The target is a polyketide cyclase from Alphaproteobacteria: MASTEDVLNHHLTCFGAGDMEGVLADYTEESVMEVPDARLQGLDALRAAFTAFFADFGKGTPSFEMLRSSVNGEFAYIFWKAQTEDNDYHIGSDTFVIRDGKIVYQTFAAHIVPRN

The starting antibody Fv, numbered sequentially along each chain: VH: DVQLQESGPSLVKPSQTLSLTCSVTGDPRTLGGWSWIRKFPGNRLEYMGYVFLLGLKKYNPSLKSRISITRDTSKNQYYLDLNSVTTEDTATYYCANYLLIYWGQGTLVTVSA VL: DIVLTQSPATLSVTPGNSVSLSCRASQSISDLLHWYQQKSHESPRLLIKYASTRMSGIPSRFRGRGRGTRFRLSINSVETEDFGMYFCQQSLQALATFGGGTKLEIK

Folding the sequences together gives this model.
């Protein structure tokens, strides 16, 4: 059974590699991602979300900086910033609830500003 | 149930900006993002672009200098602006959710002098 | 960009007979290929997601298969309501692309 920290680290590693199947392996059909402007549930919606973000992060050589990371019980928290060819992510924040080695609930918020 | 409806002009003159609105009712928060698609005479479908979570956008490269997709989340409305139209932009325009499961009825826009 | 090539462009069939529609991708897209039906004066309707999974409410006479670059949609015992356009669509890339369509018409 993977720990909360193992799942978080696996998620971050797979996202950084653009590994769609690796990222999705940590979710289930019941997983929920709550975003300020949407609530996504299940693997179809999550695949669509990661497809859009991988399209942005897969261009050029993006930068990513973890500003804060913590794990407490079932909860993982990250606070970060990033820059892609097309966008500045001035602030990004995620909270994960991880149970039985799976992300069952996640919040995600970011301030994304297009680079022109 | 989620319902999408396109609205806007049915006739636009060449060189003008085509502006369409997609109004969404029902449970729009579960859909994640919004796409615009058009169908030309002859039945060819072209994906135009999307606005997604947190305002993340991507446009078909063939349109990128002319297209803008925006949103007003307080009104559950999503907008397409296509600048500098020509007769080749005559098509039926659809809005759909990002997963392309829920589609509006479509609106025919004719570009003619 | 991923190009989807559908064949044939038109398929004429007598109701009761079975047909098979083809979609070929210019590169491997795994099973990220979806089939739509569009009848006259209607919006597209998703029939099959992920190459082979029928959407709720789609009759069992519709069957999809394929993986990689070659995909087929089969319609067993075509009914009169099945006539119209059929499109394939890929979701591997964030910007979707569609095939050119197959028109299914009465013989």
């Amino acid at each position: 059974m993977a720990s909360t920290e193992d799942v978080l680290n696996h998620h971050l590693t797979c996202f950084g590699a653009g590994d769609m199947e690796g990222v999705l392996a940590d979710y289930t059909e019941e997983s929920v991602m709550e975003v300020p402007d949407a609530r996504l549930q299940g693997l179809d919606a999550l695949r669509a979300a990661f497809t859009a973000f991988f399209a942005d992060f897969g261009k050029g050589t993006p930068s990513f900086e973890m500003l804060r990371s913590s794990v407490n019980g079932e909860f993982a928290y990250i606070f970060w910033k990033a820059q892609t060819e097309d966008n500045d992510y001035h602030i990004g924040s995620d909270t994960f609830v991880i149970r039985d080695g799976k992300i069952v609930y996640q919040t995600f918020a970011a301030h994304i500003v297009p680079r022109n | 149930d989620v319902q999408l409806q396109e609205s806007g002009p049915s006739l636009v003159k060449p060189s003008q900006t085509l502006s369409l609105t997609c109004s969404v009712t029902g449970d729009p928060r579960t859909l994640g993002g919004w796409s615009w698609i058009r169908k030309f005479p002859g039945n060819r479908l072209e994906y135009m672009g999307y606005v997604f979570l947190l305002g993340l956008k991507k446009y078909n490269p063939s349109l990128k200098s002319r297209i803008s997709i925006t949103r007003d989340t307080s009104k559950n409305q999503y907008y397409l602006d296509l600048n500098s139209v020509t007769t080749e932009d005559t098509a039926t325009y659809y809005c759909a959710n990002y997963l392309l499961i829920y589609w509006g009825q479509g609106t025919l826009v004719t570009v003619s002098a | 960009d991923i190009v989807l090539t559908q064949s044939p462009a038109t398929l004429s069939v007598t109701p009761g007979n079975s047909v098979s529609l083809s979609c070929r991708a210019s590169q491997s897209i795994s099973d990220l290929l979806h089939w739509y039906q569009q009848k006259s004066h209607e919006s597209p309707r998703l029939l099959i997601k992920y190459a082979s999974t029928r959407m709720s409410g789609i009759p069992s006479r519709f069957r999809g298969r394929g993986r990689g670059t070659r995909f087929r949609l089969s319609i067993n015992s075509v009914e009169t309501e099945d006539f119209g356009m059929y499109f394939c669509q890929q979701s591997l890339q964030a910007l979707a692309t569609f095939g050119g369509g197959t028109k299914l018409e009465i013989k």

All structures and binding outcomes here are computed predictions, with no experiments behind them.

Problem: Good or bad for predicted binding: heavy-chain p.Leu54Asp and p.Leu56Glu with light-chain p.Leu32Gly?

Solution: Very bad. In the starting design, heavy-chain Leu54 lies against target Val35, Pro36, Phe108, Ala109, Ala110 and Ile112, while heavy-chain Leu56 meets target Ala52, Phe53 and Asp56. Light-chain Leu32 rests on target Arg47. The variant cannot be placed reliably, plausibly because two carboxylates suit this largely hydrophobic surface poorly.

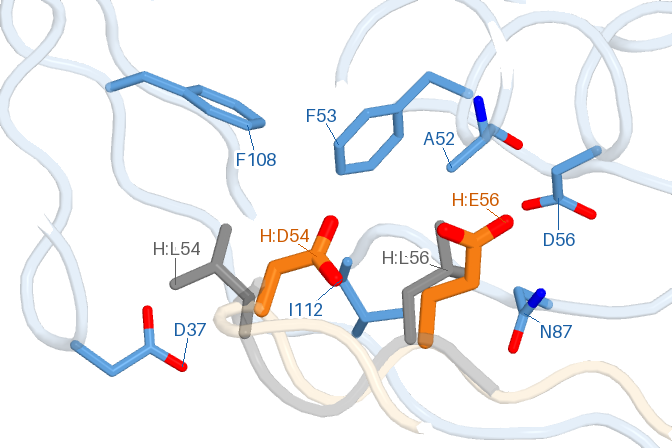
Heavy-chain p.Leu54Asp and p.Leu56Glu are overlaid on the earlier pose, old side chains gray and new ones orange, with target residues including Phe53, Asp56 and Phe108 in blue. Only one of the repeated predictions is pictured each time, with dashes for its possible hydrogen bonds; some don't hold up in repeat predictions, and the text doesn't count them.

Problem: Is a variant with heavy-chain p.Leu54Val and p.Tyr98Ala expected to bind less well than the starting design?

Solution: Yes, weaker binding is predicted. The shorter valine keeps the backbone hydrogen bond to target Asp37 and reaches Phe53, but gives up target Val35, Pro36, Ala109 and Ala110. Alanine loses the tyrosine's contact with target Ala48. Either loss could be responsible.

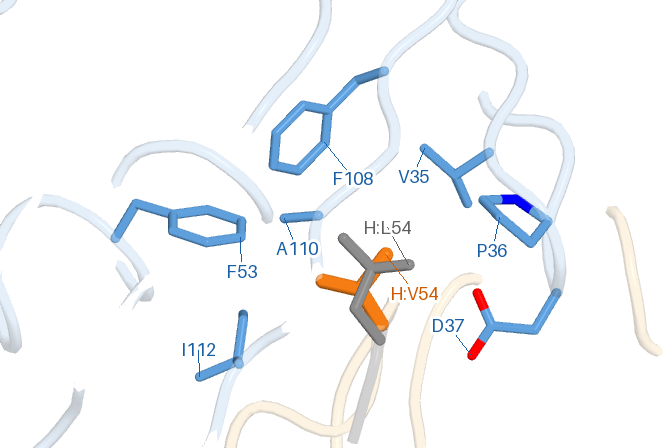
Heavy-chain p.Leu54Val is shown with target Asp37, Phe53, Phe108 and Ile112.

Problem: Does the variant with heavy-chain p.Phe52Leu, p.Leu53Gly and p.Gly55Ser outperform the starting design in predicted binding?

Solution: No, it underperforms badly. Where phenylalanine covers target Ala49, Ala52 and Phe53, leucine reaches only Ala52. Heavy-chain Gly53 trades packing against target Val35 for a backbone hydrogen bond with Asp37, and the serine finds no lasting partner. Heavy-chain Leu54 also loses several contacts, so thinner hydrophobic coverage is a likely cause.

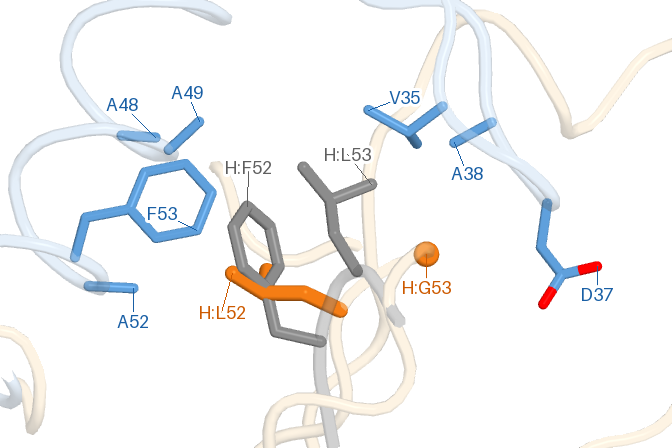
Heavy-chain p.Leu53Gly and p.Phe52Leu appear with target Val35, Asp37, Ala49, Ala52 and Phe53.

Problem: What happens to predicted binding with heavy-chain p.Thr30Ser and light-chain p.Ser91Ile and p.Ala94Thr?

Solution: It likely drops below that of the starting design. The first two positions only graze the target to begin with. Light-chain residue 94 shifts from target Thr51 to Ala55, while heavy-chain Tyr50, Phe52 and Lys58 lose target Ala52, Phe53 and Ala55, respectively. This suggests a disturbed fit along the target helix.

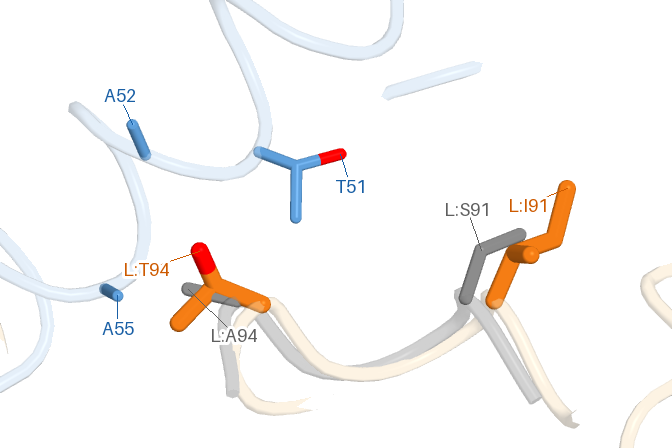
Light-chain p.Ala94Thr and p.Ser91Ile appear with target Thr51, Ala52 and Ala55.

Problem: In the computational model, do heavy-chain p.Arg29Tyr and light-chain p.Thr53Arg tighten or loosen the complex?

Solution: Neither; the modelled complex is about as tight, and the starting design stays. The tyrosine keeps the backbone hydrogen bond with target Arg39, lies along target Asp37, Ala38 and Arg39, and hydrogen-bonds to Glu34. The new arginine forms a salt bridge with target Asp44, where threonine has no steady contact. Why these additions bring no gain is unclear.

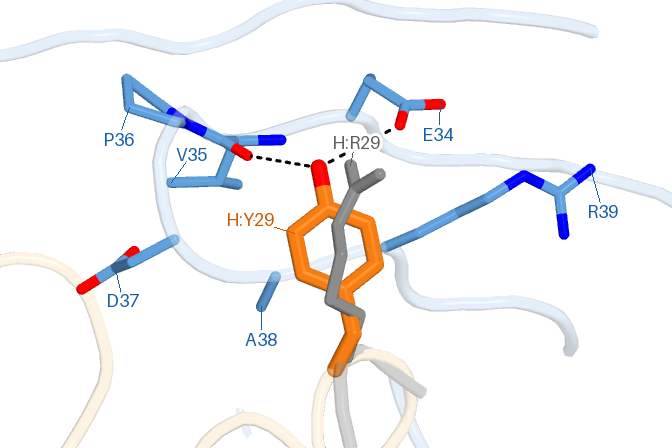
Heavy-chain p.Arg29Tyr is shown with target Glu34 through Arg39.

Problem: Good or bad for predicted binding: heavy-chain p.Arg29Tyr, p.Phe52Tyr and p.Leu53Val?

Solution: Good, and all three substitutions are carried forward. Heavy-chain Tyr29 again adds packing along target Asp37 to Arg39. Heavy-chain Tyr52 preserves the ring's contacts and adds a hydrogen bond to the backbone of target Ala49. The valine touches target Phe53 as well as Val35, although heavy-chain Leu54 loses target Val35 and Ala110. The new bond and packing may both help, but this round cannot separate them.

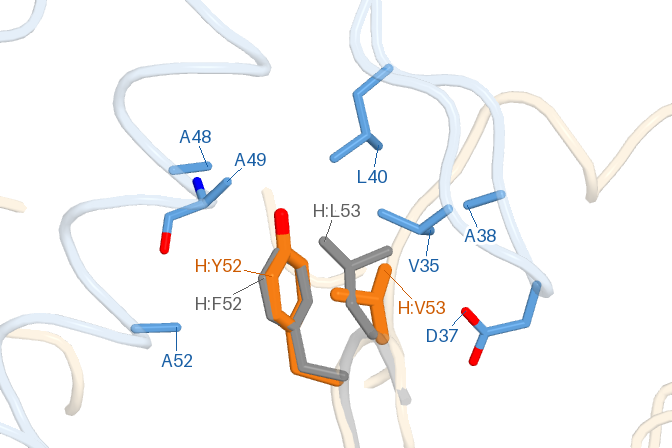
Heavy-chain p.Phe52Tyr and p.Leu53Val appear with target Val35, Ala49 and Ala52.

Problem: Is a variant with heavy-chain p.Leu31Asn, p.Leu54Tyr and p.Leu99His expected to bind less well than the best design so far?

Solution: Yes, much weaker binding is predicted. The new tyrosine hydrogen-bonds to the backbone of target Phe108 and Ala110, histidine extends from target Ala48 to Asp44 and Ala45, and asparagine brushes target Ala38. However, heavy-chain Tyr29 loses packing against target Ala38 and Arg39, and heavy-chain Tyr52 loses target Phe53. The local gains may come at the expense of the wider fit.

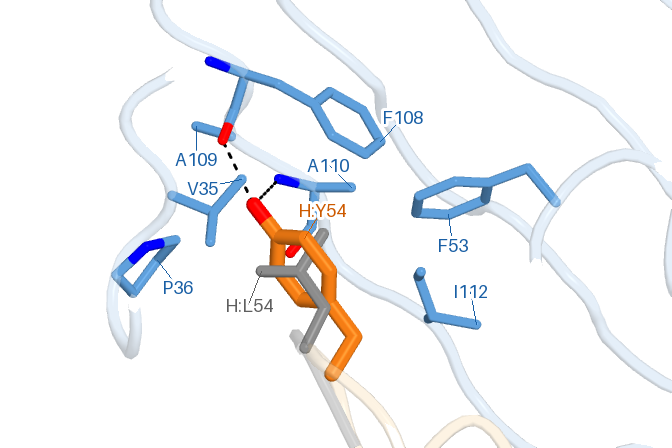
Heavy-chain p.Leu54Tyr is shown with target Pro36, Phe108, Ala110 and Ile112.

Problem: Is a variant with heavy-chain p.Gly32Ser and p.Val53Tyr predicted to outperform the best design so far at binding?

Solution: No, it underperforms by a wide margin. Serine, like glycine, only skims target Ala38 and Leu40. Tyrosine keeps valine's partners and adds target Ala38, Leu40, Ala49 and Phe108, while heavy-chain Tyr29 loses packing against target Arg39. The large ring may crowd a space better suited to a compact side chain.

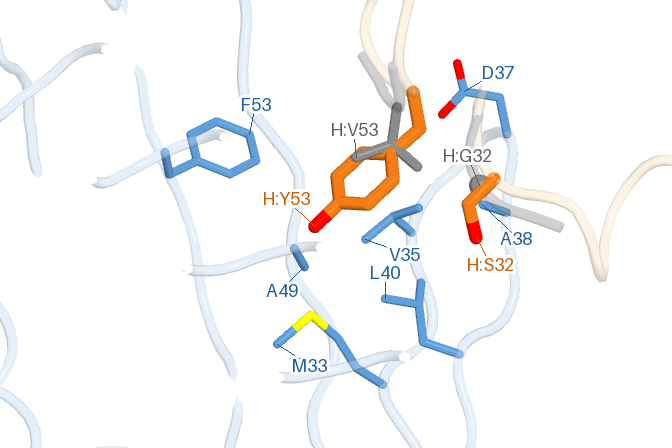
Heavy-chain p.Val53Tyr and p.Gly32Ser appear with target Val35, Ala38, Leu40 and Phe53.

Problem: What happens to predicted binding with heavy-chain p.Leu54Tyr, p.Lys58Ile and p.Tyr98Ile?

Solution: It likely goes down sharply. Heavy-chain Tyr54 gains a hydrogen bond to the backbone of target Phe108 but loses the one to Asp37. Heavy-chain Ile58 still meets target Ala55 and removes a positive charge near target Lys59, whereas heavy-chain Ile98 scarcely reaches target Ala48. Heavy-chain Tyr52 again loses target Phe53, hinting that a ring at position 54 unsettles its neighbours.

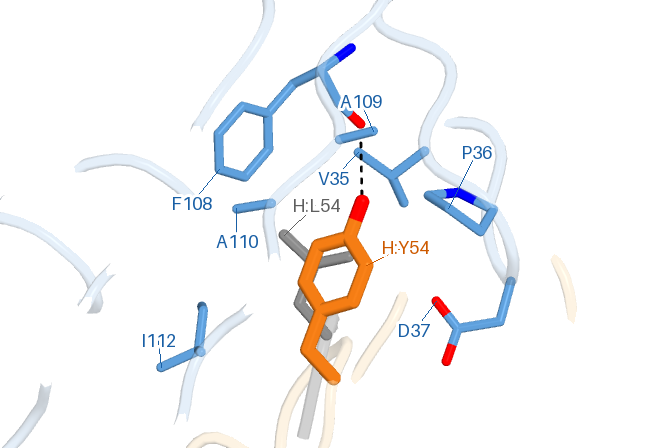
Heavy-chain p.Leu54Tyr is shown with target Pro36, Asp37, Phe108 and Ile112.

Problem: In the model, do heavy-chain p.Tyr29Ile and p.Gly55Met with light-chain p.Tyr50Gln tighten or loosen the complex?

Solution: They loosen it greatly, leaving no dependable pose. The substitutions remove the heavy-chain ring lying along target Asp37 to Arg39 and the light-chain tyrosine that hydrogen-bonds to target Asp44. Methionine also adds bulk beside target Asp37, where glycine may allow a tight turn. Any of these could contribute.

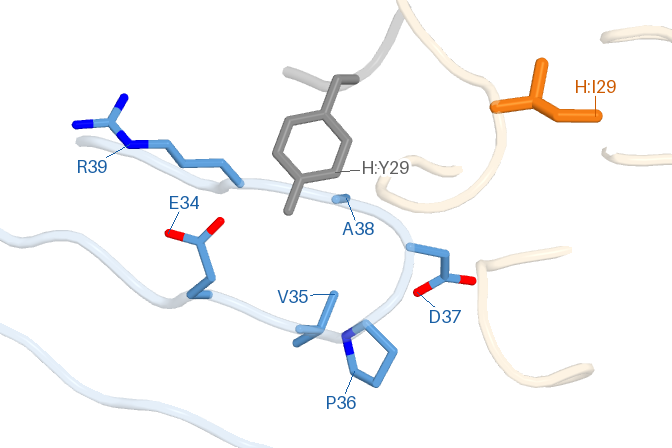
Heavy-chain p.Tyr29Ile is overlaid on the earlier pose beside target Glu34 through Arg39.

Problem: Good or bad for predicted binding: heavy-chain p.Tyr52Asp with light-chain p.Tyr50Leu and p.Ala94Arg?

Solution: Very bad, and the new contacts are too uncertain to read. Aspartate puts a charge in place of the ring covering target Ala49, Ala52 and Phe53, probably a costly exchange. Leucine cannot reproduce tyrosine's hydrogen bond to target Asp44, and arginine may be too large for alanine's place against target Thr51.

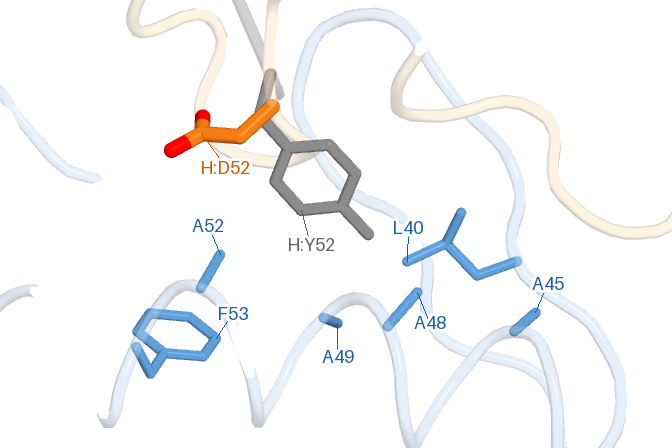
Heavy-chain p.Tyr52Asp is shown with target Ala49, Ala52 and Phe53.

Problem: Are heavy-chain p.Tyr29Phe, p.Tyr52Leu and p.Leu54Phe expected to weaken binding relative to the best design so far?

Solution: Yes, far weaker binding is predicted, and no trustworthy arrangement emerges. Heavy-chain position 29 loses only a hydroxyl, but position 52 loses both its ring and the group that bonds to target Ala49. Position 54 gains bulk where leucine fits against target Pro36, Phe108 and Ile112. Hydrophobic character alone seems insufficient without a matching shape.

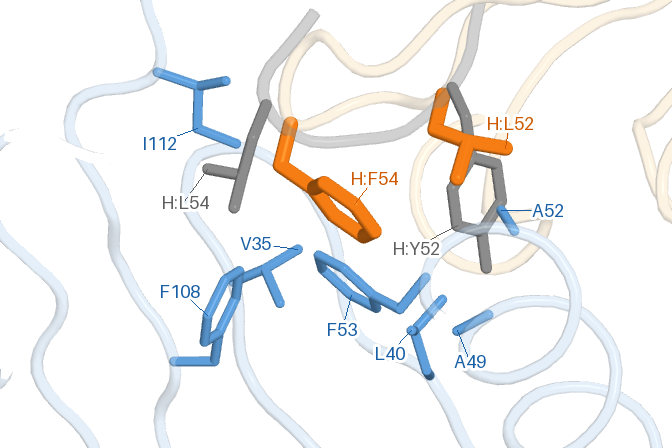
Heavy-chain p.Leu54Phe and p.Tyr52Leu appear with target Ala49, Phe53, Phe108 and Ile112.

Problem: Does a variant with heavy-chain p.Tyr52Phe and p.Leu99Phe outperform the best design so far in computed binding?

Solution: No, it underperforms. Heavy-chain Phe52 keeps the ring's packing but loses the hydrogen bond to target Ala49, and light-chain Tyr50 loses its bond to target Asp44. Heavy-chain Phe99 adds contact with target Ala45, and heavy-chain Tyr98 bonds to the backbone of target Ala48. The result is consistent with a useful hydroxyl at position 52, without isolating it.

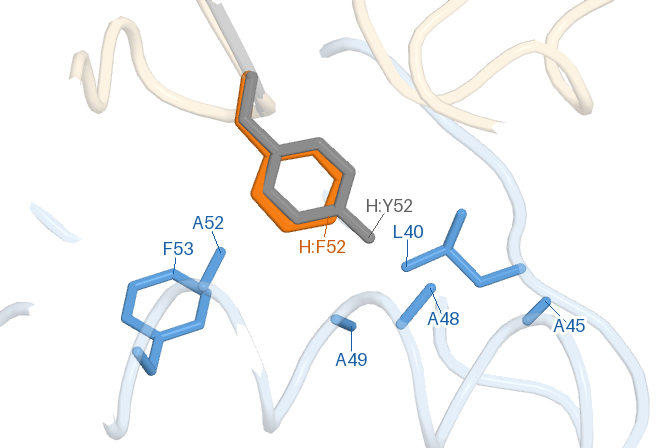
Heavy-chain p.Tyr52Phe is shown with target Ala49, Ala52 and Phe53.

Problem: What happens to predicted binding with heavy-chain p.Tyr50Asn and p.Leu54Val plus light-chain p.Tyr50Phe?

Solution: It likely falls steeply, and the variant has no reliable placement. Heavy-chain Tyr50 only grazes target Ala52, though it might support its own loop. Valine shortens the side chain facing target Pro36, Phe108 and Ile112, and phenylalanine lacks the hydroxyl for bonding to target Asp44. Their separate effects remain unknown.

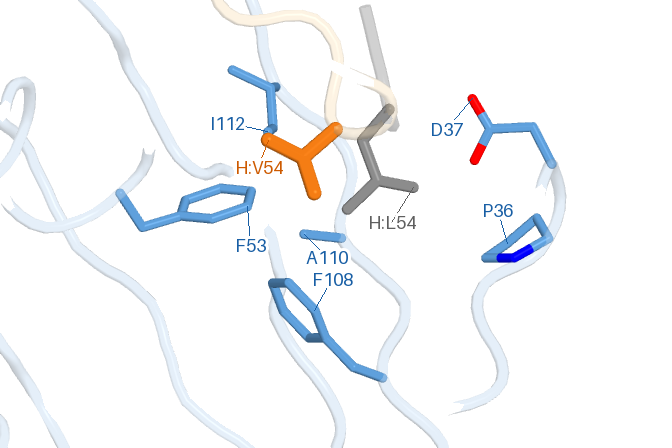
Heavy-chain p.Leu54Val is overlaid on the earlier pose with target Pro36, Phe108 and Ile112.

Problem: In the model, do heavy-chain p.Thr30Trp and p.Gly32Glu with light-chain p.Ala94Thr tighten or loosen the complex?

Solution: They loosen it greatly. Tryptophan merely brushes target Arg39, while the new threonine touches target Ala52 as well as Thr51. Glutamate presses against target Leu40, which glycine hardly reaches, and a charge there may be unfavorable. Heavy-chain Tyr29, Tyr52 and Leu56 also lose target Asp37, Phe53 and Ala52, respectively.

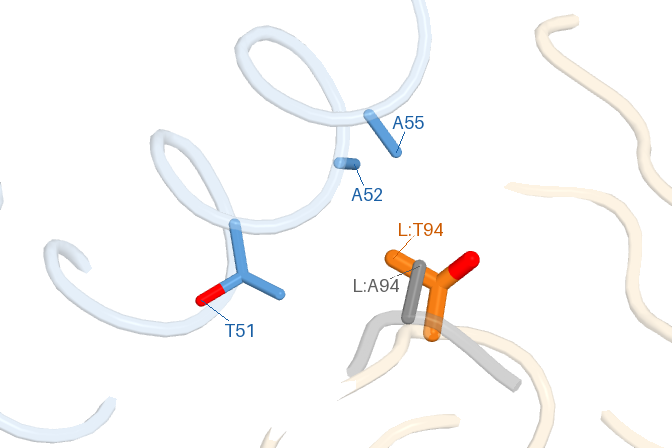
Light-chain p.Ala94Thr is shown with target Thr51, Ala52 and Ala55.

Problem: Good or bad for predicted binding: heavy-chain p.Tyr98Phe and p.Leu99Glu?

Solution: Good, and both substitutions are kept. Phenylalanine reaches target Ala52 in addition to Ala48, while glutamate retains leucine's contact with target Ala48. Heavy-chain Val53 gains target Asp37 and heavy-chain Leu54 regains target Ala110, although light-chain Tyr50 loses its hydrogen bond to target Asp44. A nonpolar ring may suit the two alanines, but the contacts reveal no particular role for the glutamate.

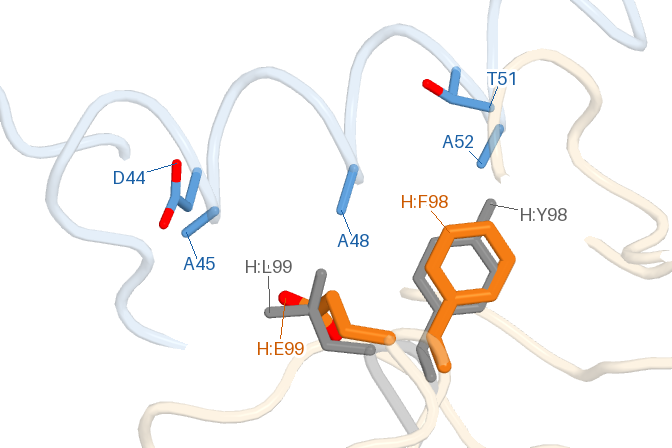
Heavy-chain p.Tyr98Phe and p.Leu99Glu appear with target Asp44, Ala48 and Ala52.

Problem: Is a variant with heavy-chain p.Lys58Arg and p.Phe98Tyr expected to bind less well than the best design so far?

Solution: No, comparable binding is predicted, and neither substitution is adopted. Arginine adds a hydrogen bond to the backbone of target Ala55 but remains near the positive charge of target Lys59. The restored tyrosine keeps target Ala48 and loses Ala52. Gain and loss may roughly cancel.

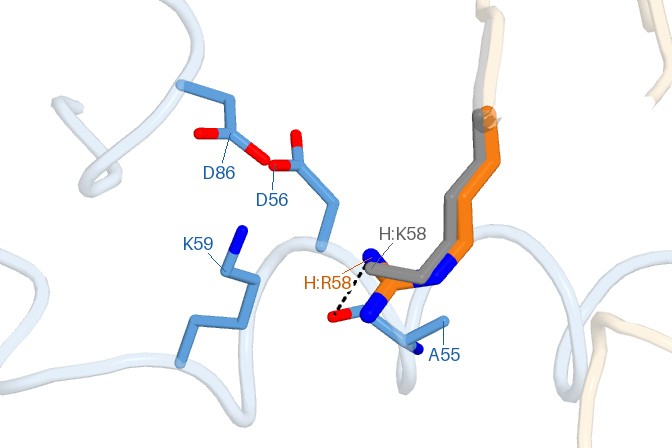
Heavy-chain p.Lys58Arg is shown with target Ala55, Asp56 and Lys59.

The best design overall carries heavy-chain p.Arg29Tyr, p.Phe52Tyr, p.Leu53Val, p.Tyr98Phe and p.Leu99Glu. Its interface is confidently modelled, and it is predicted to bind far better than the starting design: VH: DVQLQESGPSLVKPSQTLSLTCSVTGDPYTLGGWSWIRKFPGNRLEYMGYVYVLGLKKYNPSLKSRISITRDTSKNQYYLDLNSVTTEDTATYYCANFELIYWGQGTLVTVSA VL: DIVLTQSPATLSVTPGNSVSLSCRASQSISDLLHWYQQKSHESPRLLIKYASTRMSGIPSRFRGRGRGTRFRLSINSVETEDFGMYFCQQSLQALATFGGGTKLEIK

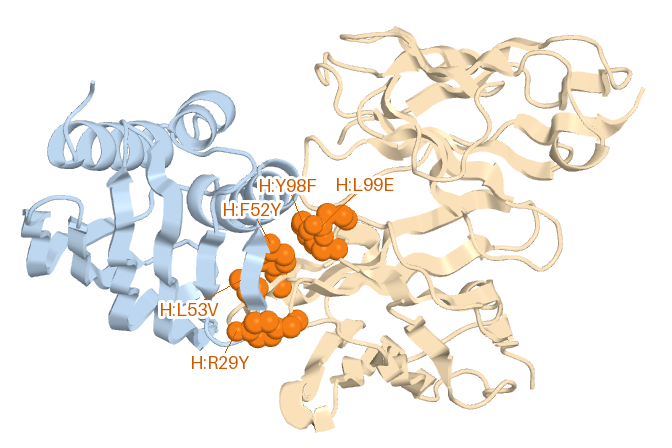
The final complex shows the target in pale blue and the binder in pale orange, with side chains that differ from the start as orange spheres.

Against this target, the predictions favor a closely fitted, largely hydrophobic heavy-chain CDR-H2. That means tyrosine at 52 to cover target Ala49, Ala52 and Phe53 and bond to the backbone, compact valine at 53 against target Val35, leucine at 54 against target Pro36, Phe108 and Ile112, and leucine at 56 on the target helix. They also favor heavy-chain rings at 29, beside target Ala38 and Arg39, and at 98, over target Ala48 and Ala52, with glutamate accepted at 99. Heavy-chain Arg71 and light-chain Lys49, never varied, supply salt bridges to target Asp37 and Asp44.

The predictions disfavor acidic or smaller residues at heavy-chain 52 and 54, rings at 53 and 54, and replacing the glycines at 32 and 55. Because every round combines substitutions, these preferences are inferences. Extra contacts alone are a poor guide, especially when neighbouring residues lose theirs.